Researcher: The target is a phosphopantetheine-binding protein from Ruegeria.

Target sequence: MEKRPTLETIRKDVLSFLDDVPDDHENLLDYGLNSIEFMTLVARWEAKGIRADFNSLARNPTMGAILSVLGDQLAAAGDLIDG

Starting nanobody, numbered sequentially along the chain: QVQLVESGGGLVQTGGSLRLSCAASGRTPLIVAYGWFRQAPGKEREFVSSIDTSGRHTFYANSVKGRFTISRDNAKNTVYLQMNSLKAEDTAVYYCAALEEGYDEDGRKVMEFYWGQGTQVTVSS

Predicted starting complex, target first:
Amino acid sequence: MEKRPTLETIRKDVLSFLDDVPDDHENLLDYGLNSIEFMTLVARWEAKGIRADFNSLARNPTMGAILSVLGDQLAAAGDLIDG
Amino acid sequence: QVQLVESGGGLVQTGGSLRLSCAASGRTPLIVAYGWFRQAPGKEREFVSSIDTSGRHTFYANSVKGRFTISRDNAKNTVYLQMNSLKAEDTAVYYCAALEEGYDEDGRKVMEFYWGQGTQVTVSS
């Protein structure tokens, strides 16, 4: 069985573009995440079946917002995955 | 104030090719990336491909890698999606998107997507 994405996986994806770990409320653009890296994250998450409101995330690009928005989707999908 | 207009959609047989175009107008200097998304009947909009404004960094959804190619012309106001080896599952409305970097009312850096109206691609057997 292929592994489903987890919040730990999502966090690692974001951190792969950064040298330091920002606090969850800090703007990732201020920590060096650029627009191309953001689009890379979108593509990775879409390939794993995550369908998030990426416009909302683009307006508030923080670790906390990402984990909250995608975590809600993963929790809902988790109820359906083992079918 | 960015306007995106897609063209090039249509009906094509499985295995065929289409080339989509997206013309950008308005205040384009703030745009840092362009992308293509698609929405099939009964599905949510999904990412297809993106390219930065330099043209050097491209990204593709796994479902289209090797079949689709995103590019940008030298004037840098038009983005293309070359779609080859089309399959029935590629049937969708294809939307051009532009990603703008800016600042919100509190002075924080933000990004915002701008969307075109979409162009229909239909792949028949």

Modeller: All structures and binding outcomes here are computational estimates, and none has been measured.

Researcher: What do Ile31Leu in the binder's CDR1 and Gly102Phe in CDR3 do?

Modeller: Predicted binding is greatly improved. The starting nanobody has no reliable docking position, while this variant has one. Neither new side chain consistently touches the target, so contacts don't explain the gain, though the mutations may shape the loops. This becomes the template.

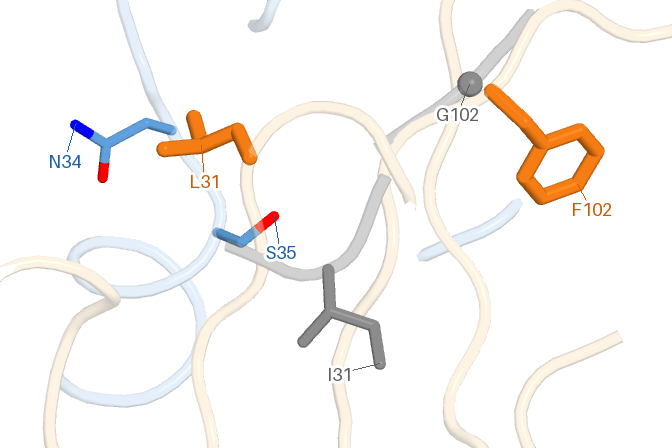
Ile31Leu and Gly102Phe near target Asn34 and Ser35, with the old binder laid onto the new pose, old side chains gray, new ones orange and target residues blue. These views use one predicted model apiece and draw its polar contacts as dashes; some don't hold up in repeat predictions, and the text doesn't count them.

Researcher: And Glu101Arg with Arg108Asp, both in CDR3?

Modeller: That ranks worse. Binder Glu101 hydrogen-bonds to target Ser35, whereas arginine finds no stable partner. Binder Arg108 hydrogen-bonds to target Asn60, but the shorter aspartate only grazes target Asn27. Binder Phe59 also leaves target Ile36.

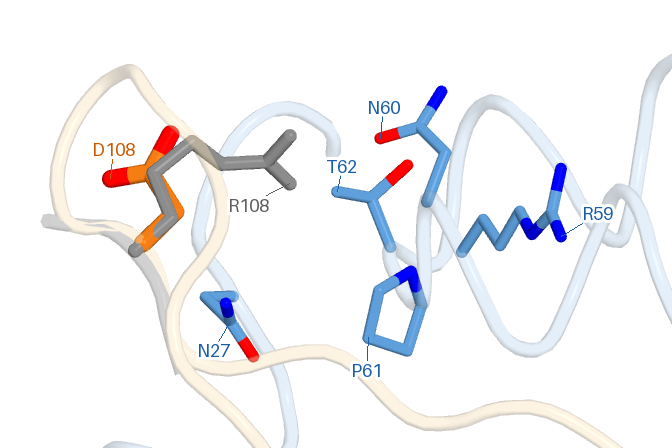
Arg108Asp with target Asn27, Arg59, Asn60 and Pro61.

Researcher: What about Ser50Glu, Ile51Met and Phe59His in CDR2, with Glu112Pro in CDR3?

Modeller: The variant falls far behind, with no dependable predicted complex. Proline removes binder Glu112's salt bridge to target Arg59. The CDR2 mutations also bring charge and polarity toward the target's hydrophobic Ile36 and Met39. Either could be costly.

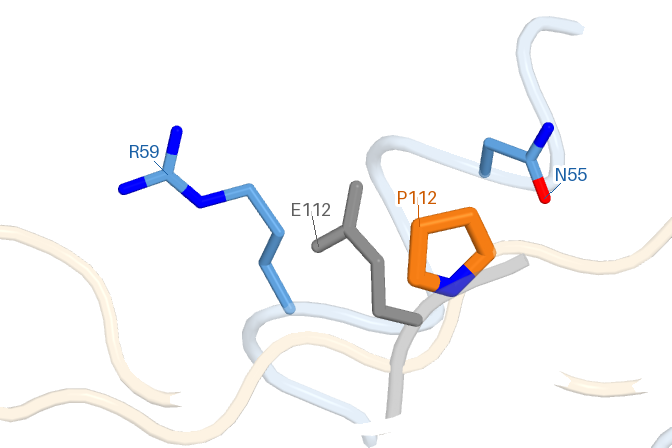
Glu112Pro beside target Asn55 and Arg59.

Researcher: How do Tyr34Ser in CDR1, Asp52Thr and Phe59Tyr in CDR2, and Val110Phe in CDR3 fare?

Modeller: Predicted binding is reduced. Binder Thr52 sits closer against target Ile36, and Phe110 keeps valine's contact with target Arg59. However, binder Tyr59 gives up the packing on Ile36, and Ser34 loses a faint touch on target Met39. Those losses may outweigh the gain.

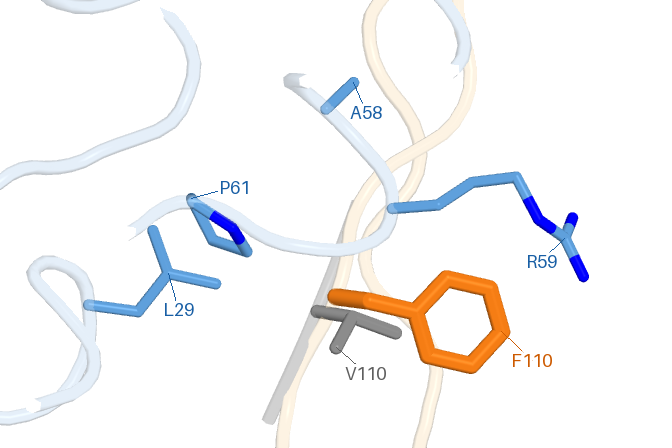
Val110Phe among target Leu29, Ala58, Arg59 and Pro61.

Researcher: Suppose the binder takes Ala33Phe in CDR1, Asp52Leu in CDR2, and Leu99Tyr and Met111Glu in CDR3.

Modeller: It ranks far worse and no longer docks convincingly. Binder Met111 normally nestles among target Leu29, Ser35, Phe38, Ala58 and Pro61, a mostly nonpolar site that probably resists a charge. Aromatic rings at binder positions 33 and 99 might also crowd target Ser35, which both original residues touch.

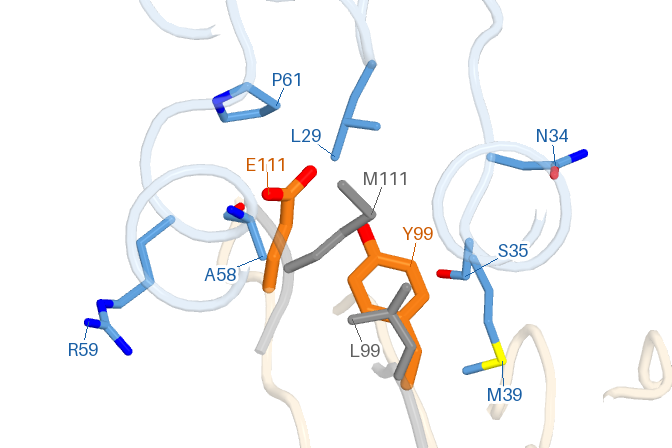
Met111Glu and Leu99Tyr, with the variant laid onto the template's pose, near target Leu29, Ser35, Met39 and Ala58.

Researcher: What happens with Leu99Ile, Glu101Arg, Arg108Thr and Phe113Asp, all in CDR3?

Modeller: Predicted binding is sharply reduced, and the placement becomes uncertain. Binder Leu99 and Phe113 both cover target Phe38 and Met39, so aspartate would put a charge against a greasy patch. The side chains that hydrogen-bond to target Ser35 and Asn60 are replaced too, so the cause can't be singled out.

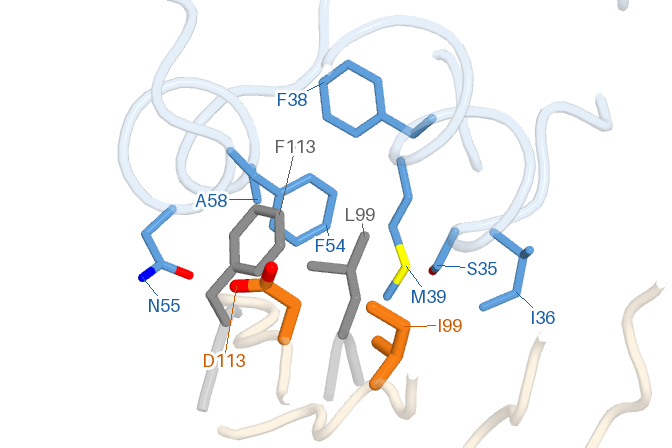
Leu99Ile and Phe113Asp near target Ser35, Phe38, Met39 and Asn55.

Researcher: And Leu99Val, Glu101Val, Arg108Asn and Lys109Arg in that same loop?

Modeller: This one comes out behind. Binder Val99 doesn't reach target Phe38, while Val101 and Asn108 lose the hydrogen bonds to target Ser35 and Asn60. Binder Arg109 adds a salt bridge to target Asp30 and a hydrogen bond to the backbone of target Leu29, apparently too little to compensate.

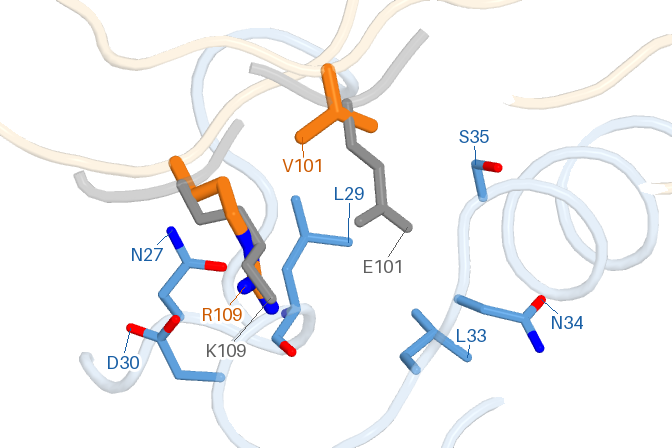
Lys109Arg and Glu101Val with target Asn27, Leu29, Asp30 and Ser35.

Researcher: What of Tyr34Trp in CDR1 with Glu100Lys, Arg108Glu and Met111Tyr in CDR3?

Modeller: It ranks worse than the template. Binder Glu108 trades target Asn60 for a hydrogen bond to Asn27, but lies near target Asp30, where like charges may repel. Binder Tyr111 keeps most of methionine's neighbours, though not target Pro61. Contacts at binder positions 34 and 100 hardly change.

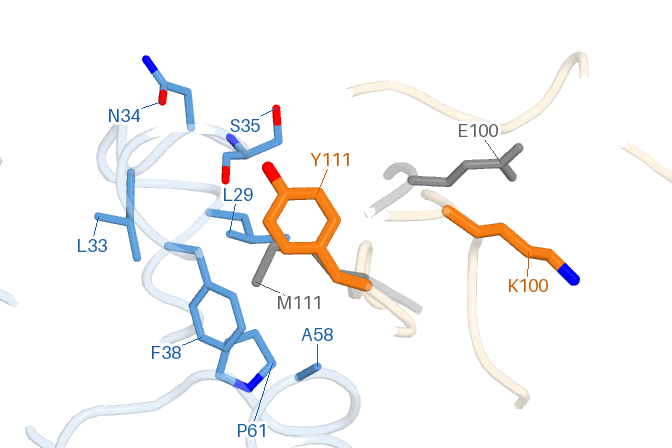
Met111Tyr and Glu100Lys with target Leu29, Ser35, Phe38, Ala58 and Pro61.

Researcher: How about Ala33Ser in CDR1 with Glu101Val, Met111Tyr and Phe113Met in CDR3?

Modeller: The prediction puts it far behind, without a trustworthy binding position. Binder Ala33 rests against target Ser35 and Ile36, Glu101 bonds to Ser35, and Met111 and Phe113 share target Phe38. Tyr111 still docks in the previous variant, so the other mutations or the combination probably matter.

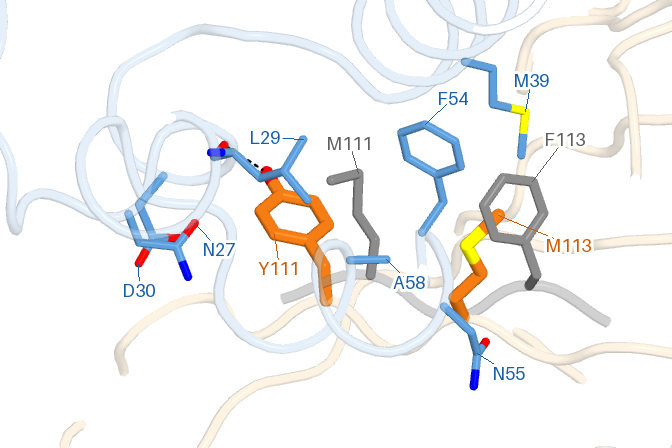
Met111Tyr and Phe113Met near target Leu29, Met39, Phe54 and Ala58.

Researcher: What do Tyr34Met in CDR1, Ser50Gly and Phe59Leu in CDR2, and Lys109Arg in CDR3 give?

Modeller: Predicted binding is improved. Binder Arg109 keeps lysine's contacts with target Asn27 and Leu29, and its guanidinium group can bond more widely: the Asp30 salt bridge and Leu29 backbone bond appear again. That plausibly helps, though it isn't isolated. Binder Leu59 shifts from target Ile36 to Thr40, Met34 and Gly50 only brush the target, and Glu101 loses its bond to target Ser35. All four mutations enter the template.

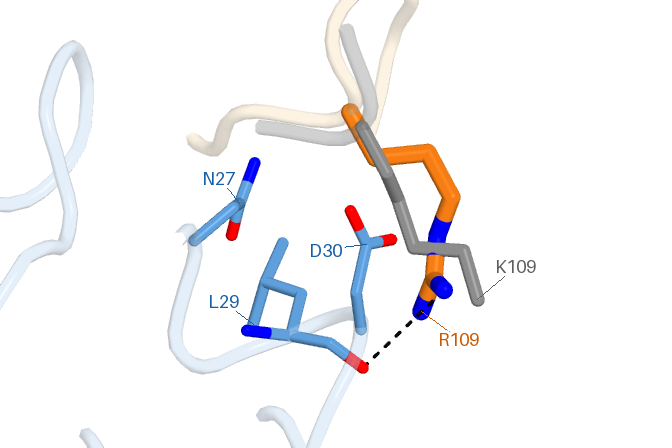
Lys109Arg beside target Asn27, Leu29 and Asp30.

Researcher: On that template, what about just Leu99Val and Glu101Val?

Modeller: The pair ranks worse. Binder position 101 makes only glancing contact either way, while the shorter Val99 again loses target Phe38. Binder Phe113 also loses target Val42, and Met111 its backbone bond to target Arg59, suggesting a looser CDR3 fit.

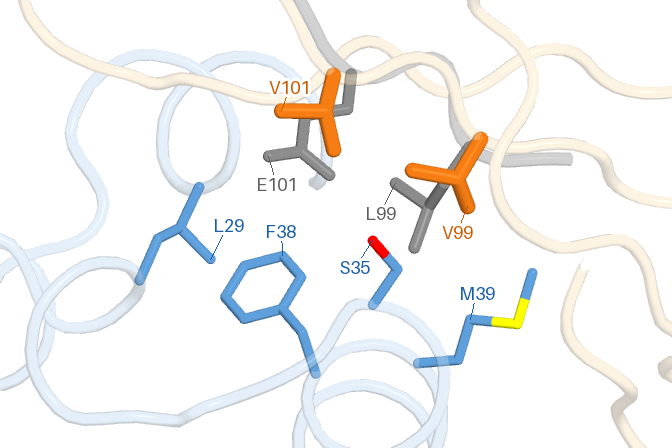
Leu99Val and Glu101Val with target Leu29, Ser35, Phe38 and Met39.

Researcher: And Ala97Ser with Val110Ser in CDR3?

Modeller: Predicted binding is essentially unchanged. Binder Ser110 still lies against target Arg59 and adds a hydrogen bond to its backbone, while Ser97 skims target Met39 as alanine does. Both positions seem to tolerate a small polar group. The template stays.

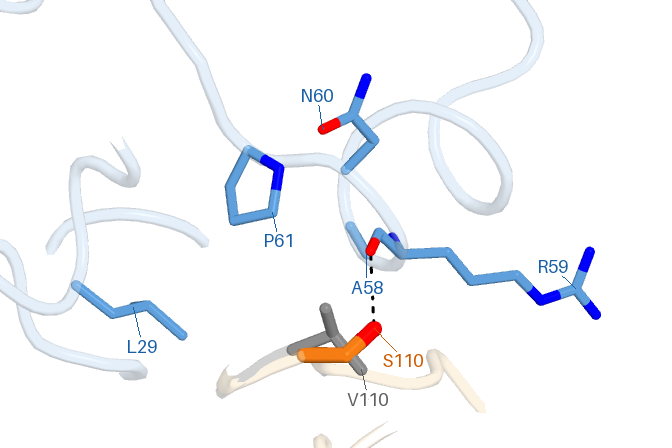
Val110Ser near target Ala58, Arg59, Asn60 and Pro61.

Researcher: What about Ala33Lys in CDR1 with Leu99Asn in CDR3?

Modeller: It ranks about level. Binder Lys33 loses alanine's contacts, and Asn99 gives up target Phe38 but hydrogen-bonds to target Ser35, as Glu101 now does again. The binder's framework shifts too, with Phe47 moving from target Met39 to Ile36 and Arg45 losing its salt bridge to target Glu46. Gains and losses may cancel, and neither mutation is kept.

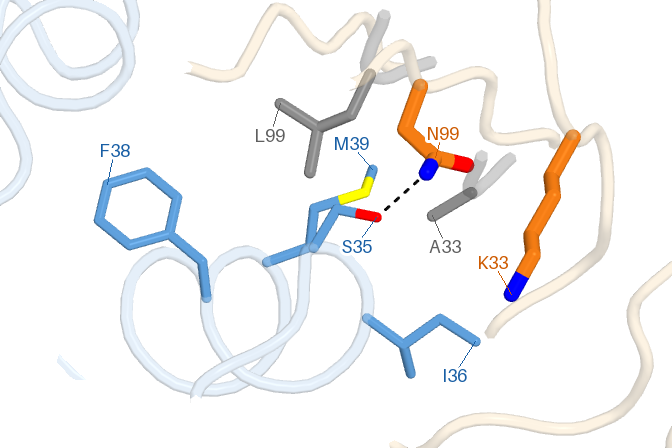
Leu99Asn and Ala33Lys near target Ser35, Ile36, Phe38 and Met39.

Researcher: How does the binder fare with Val32Asp in CDR1, Gly50Ser and Leu59Phe in CDR2, and Glu101Val in CDR3?

Modeller: It comes out ahead in the prediction and becomes the template. The restored binder Ser50 and Phe59 sit against target Met39 and Ile36, and Asp52 now meets Ile36 too. Binder Asp32 loses valine's backbone bond to target Ser35, but Ala33 makes one instead, while Val101 stays peripheral. Fuller cover of Ile36 may explain the gain, which comes despite binder Arg109 losing its salt bridge to target Asp30.

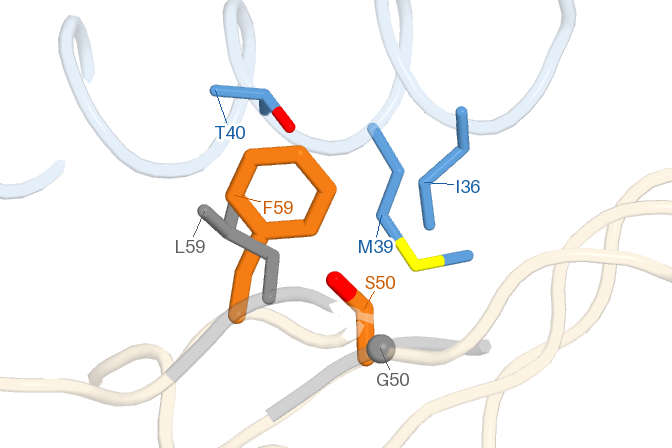
Leu59Phe and Gly50Ser with target Ile36, Met39 and Thr40.

Researcher: What about Asp32Glu in CDR1, Ile51Pro and Phe59Pro in CDR2, and Val101Pro in CDR3?

Modeller: Predicted binding is reduced. Binder Glu32 and Thr53 reach target Ile36, but positions 51, 52 and 59 let go of it. Binder Ser50 leaves target Met39, and Ala33 loses its bond to target Ser35. Prolines restrict the backbone and lack an amide hydrogen, so they may distort CDR2.

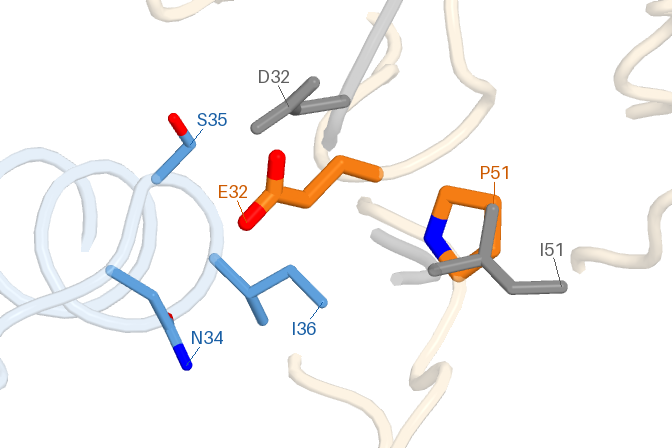
Asp32Glu and Ile51Pro near target Asn34, Ser35 and Ile36.

Researcher: And Met34Val in CDR1, Ser50Thr in CDR2, and Leu99Val and Val101Ile in CDR3?

Modeller: That variant ranks worse. Binder Val99 retains only target Ser35, losing Phe38 and Met39, and Thr50 moves from Met39 to Ile36. Binder Val34 and Ile101 remain marginal. New contacts elsewhere, such as binder Trp115 on target Val42, apparently don't offset the thinner cover of Met39.

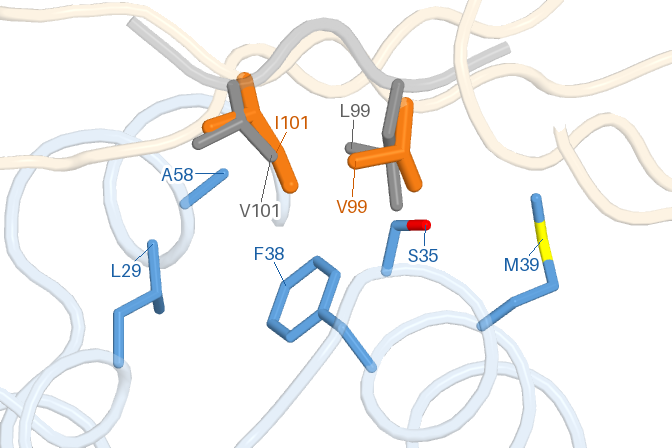
Leu99Val and Val101Ile with target Leu29, Ser35, Phe38 and Met39.

Researcher: Which design is best overall?

Modeller: The current template, which ranks far better than the start and has a confidently predicted interface. It carries Ile31Leu, Val32Asp, Tyr34Met, Glu101Val, Gly102Phe and Lys109Arg.

Its sequence: QVQLVESGGGLVQTGGSLRLSCAASGRTPLLDAMGWFRQAPGKEREFVSSIDTSGRHTFYANSVKGRFTISRDNAKNTVYLQMNSLKAEDTAVYYCAALEVFYDEDGRRVMEFYWGQGTQVTVSS

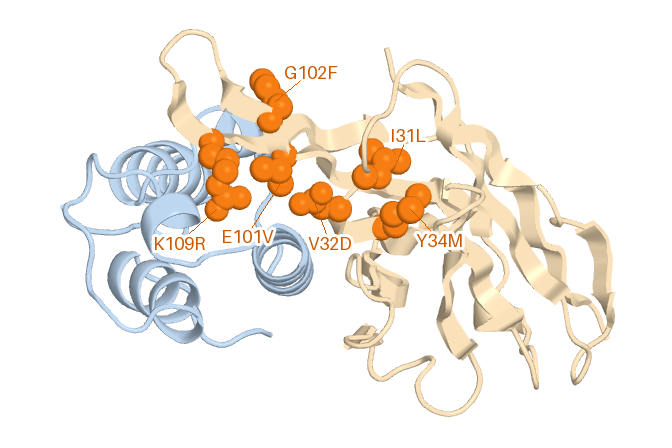
The whole final complex, with the target pale blue, the binder pale orange and side chains that differ from the start as orange spheres.

Researcher: So what does this target want from a binder?

Modeller: The predictions favor hydrophobic cover of its helical face. Binder Met111 fills the site around target Leu29, Phe38, Ala58 and Pro61, with backbone bonds to Ala58 and Arg59. Binder Leu99 and Phe113 cover target Phe38 and Met39, although Asn99, bonding to target Ser35, is tolerated alongside Lys33. Binder Ala33, Asp52 and the aromatic Phe59 meet target Ile36, and the small Ser50 meets Met39.

Around that core, they favor complementary polar partners: binder Glu112 for target Arg59, Arg108 for Asn60, Arg109 for the Leu29 backbone, and framework Glu44 and Arg45 for target Arg51 and Glu46. Binder Leu31 and Phe102 are worth retaining together, although their role is unexplained.

Variants fall behind when they put acidic residues at binder positions 108, 111 or 113, valine at 99, or prolines in CDR2 or at 112. Each of those comes with other mutations, so these cautions are inferences.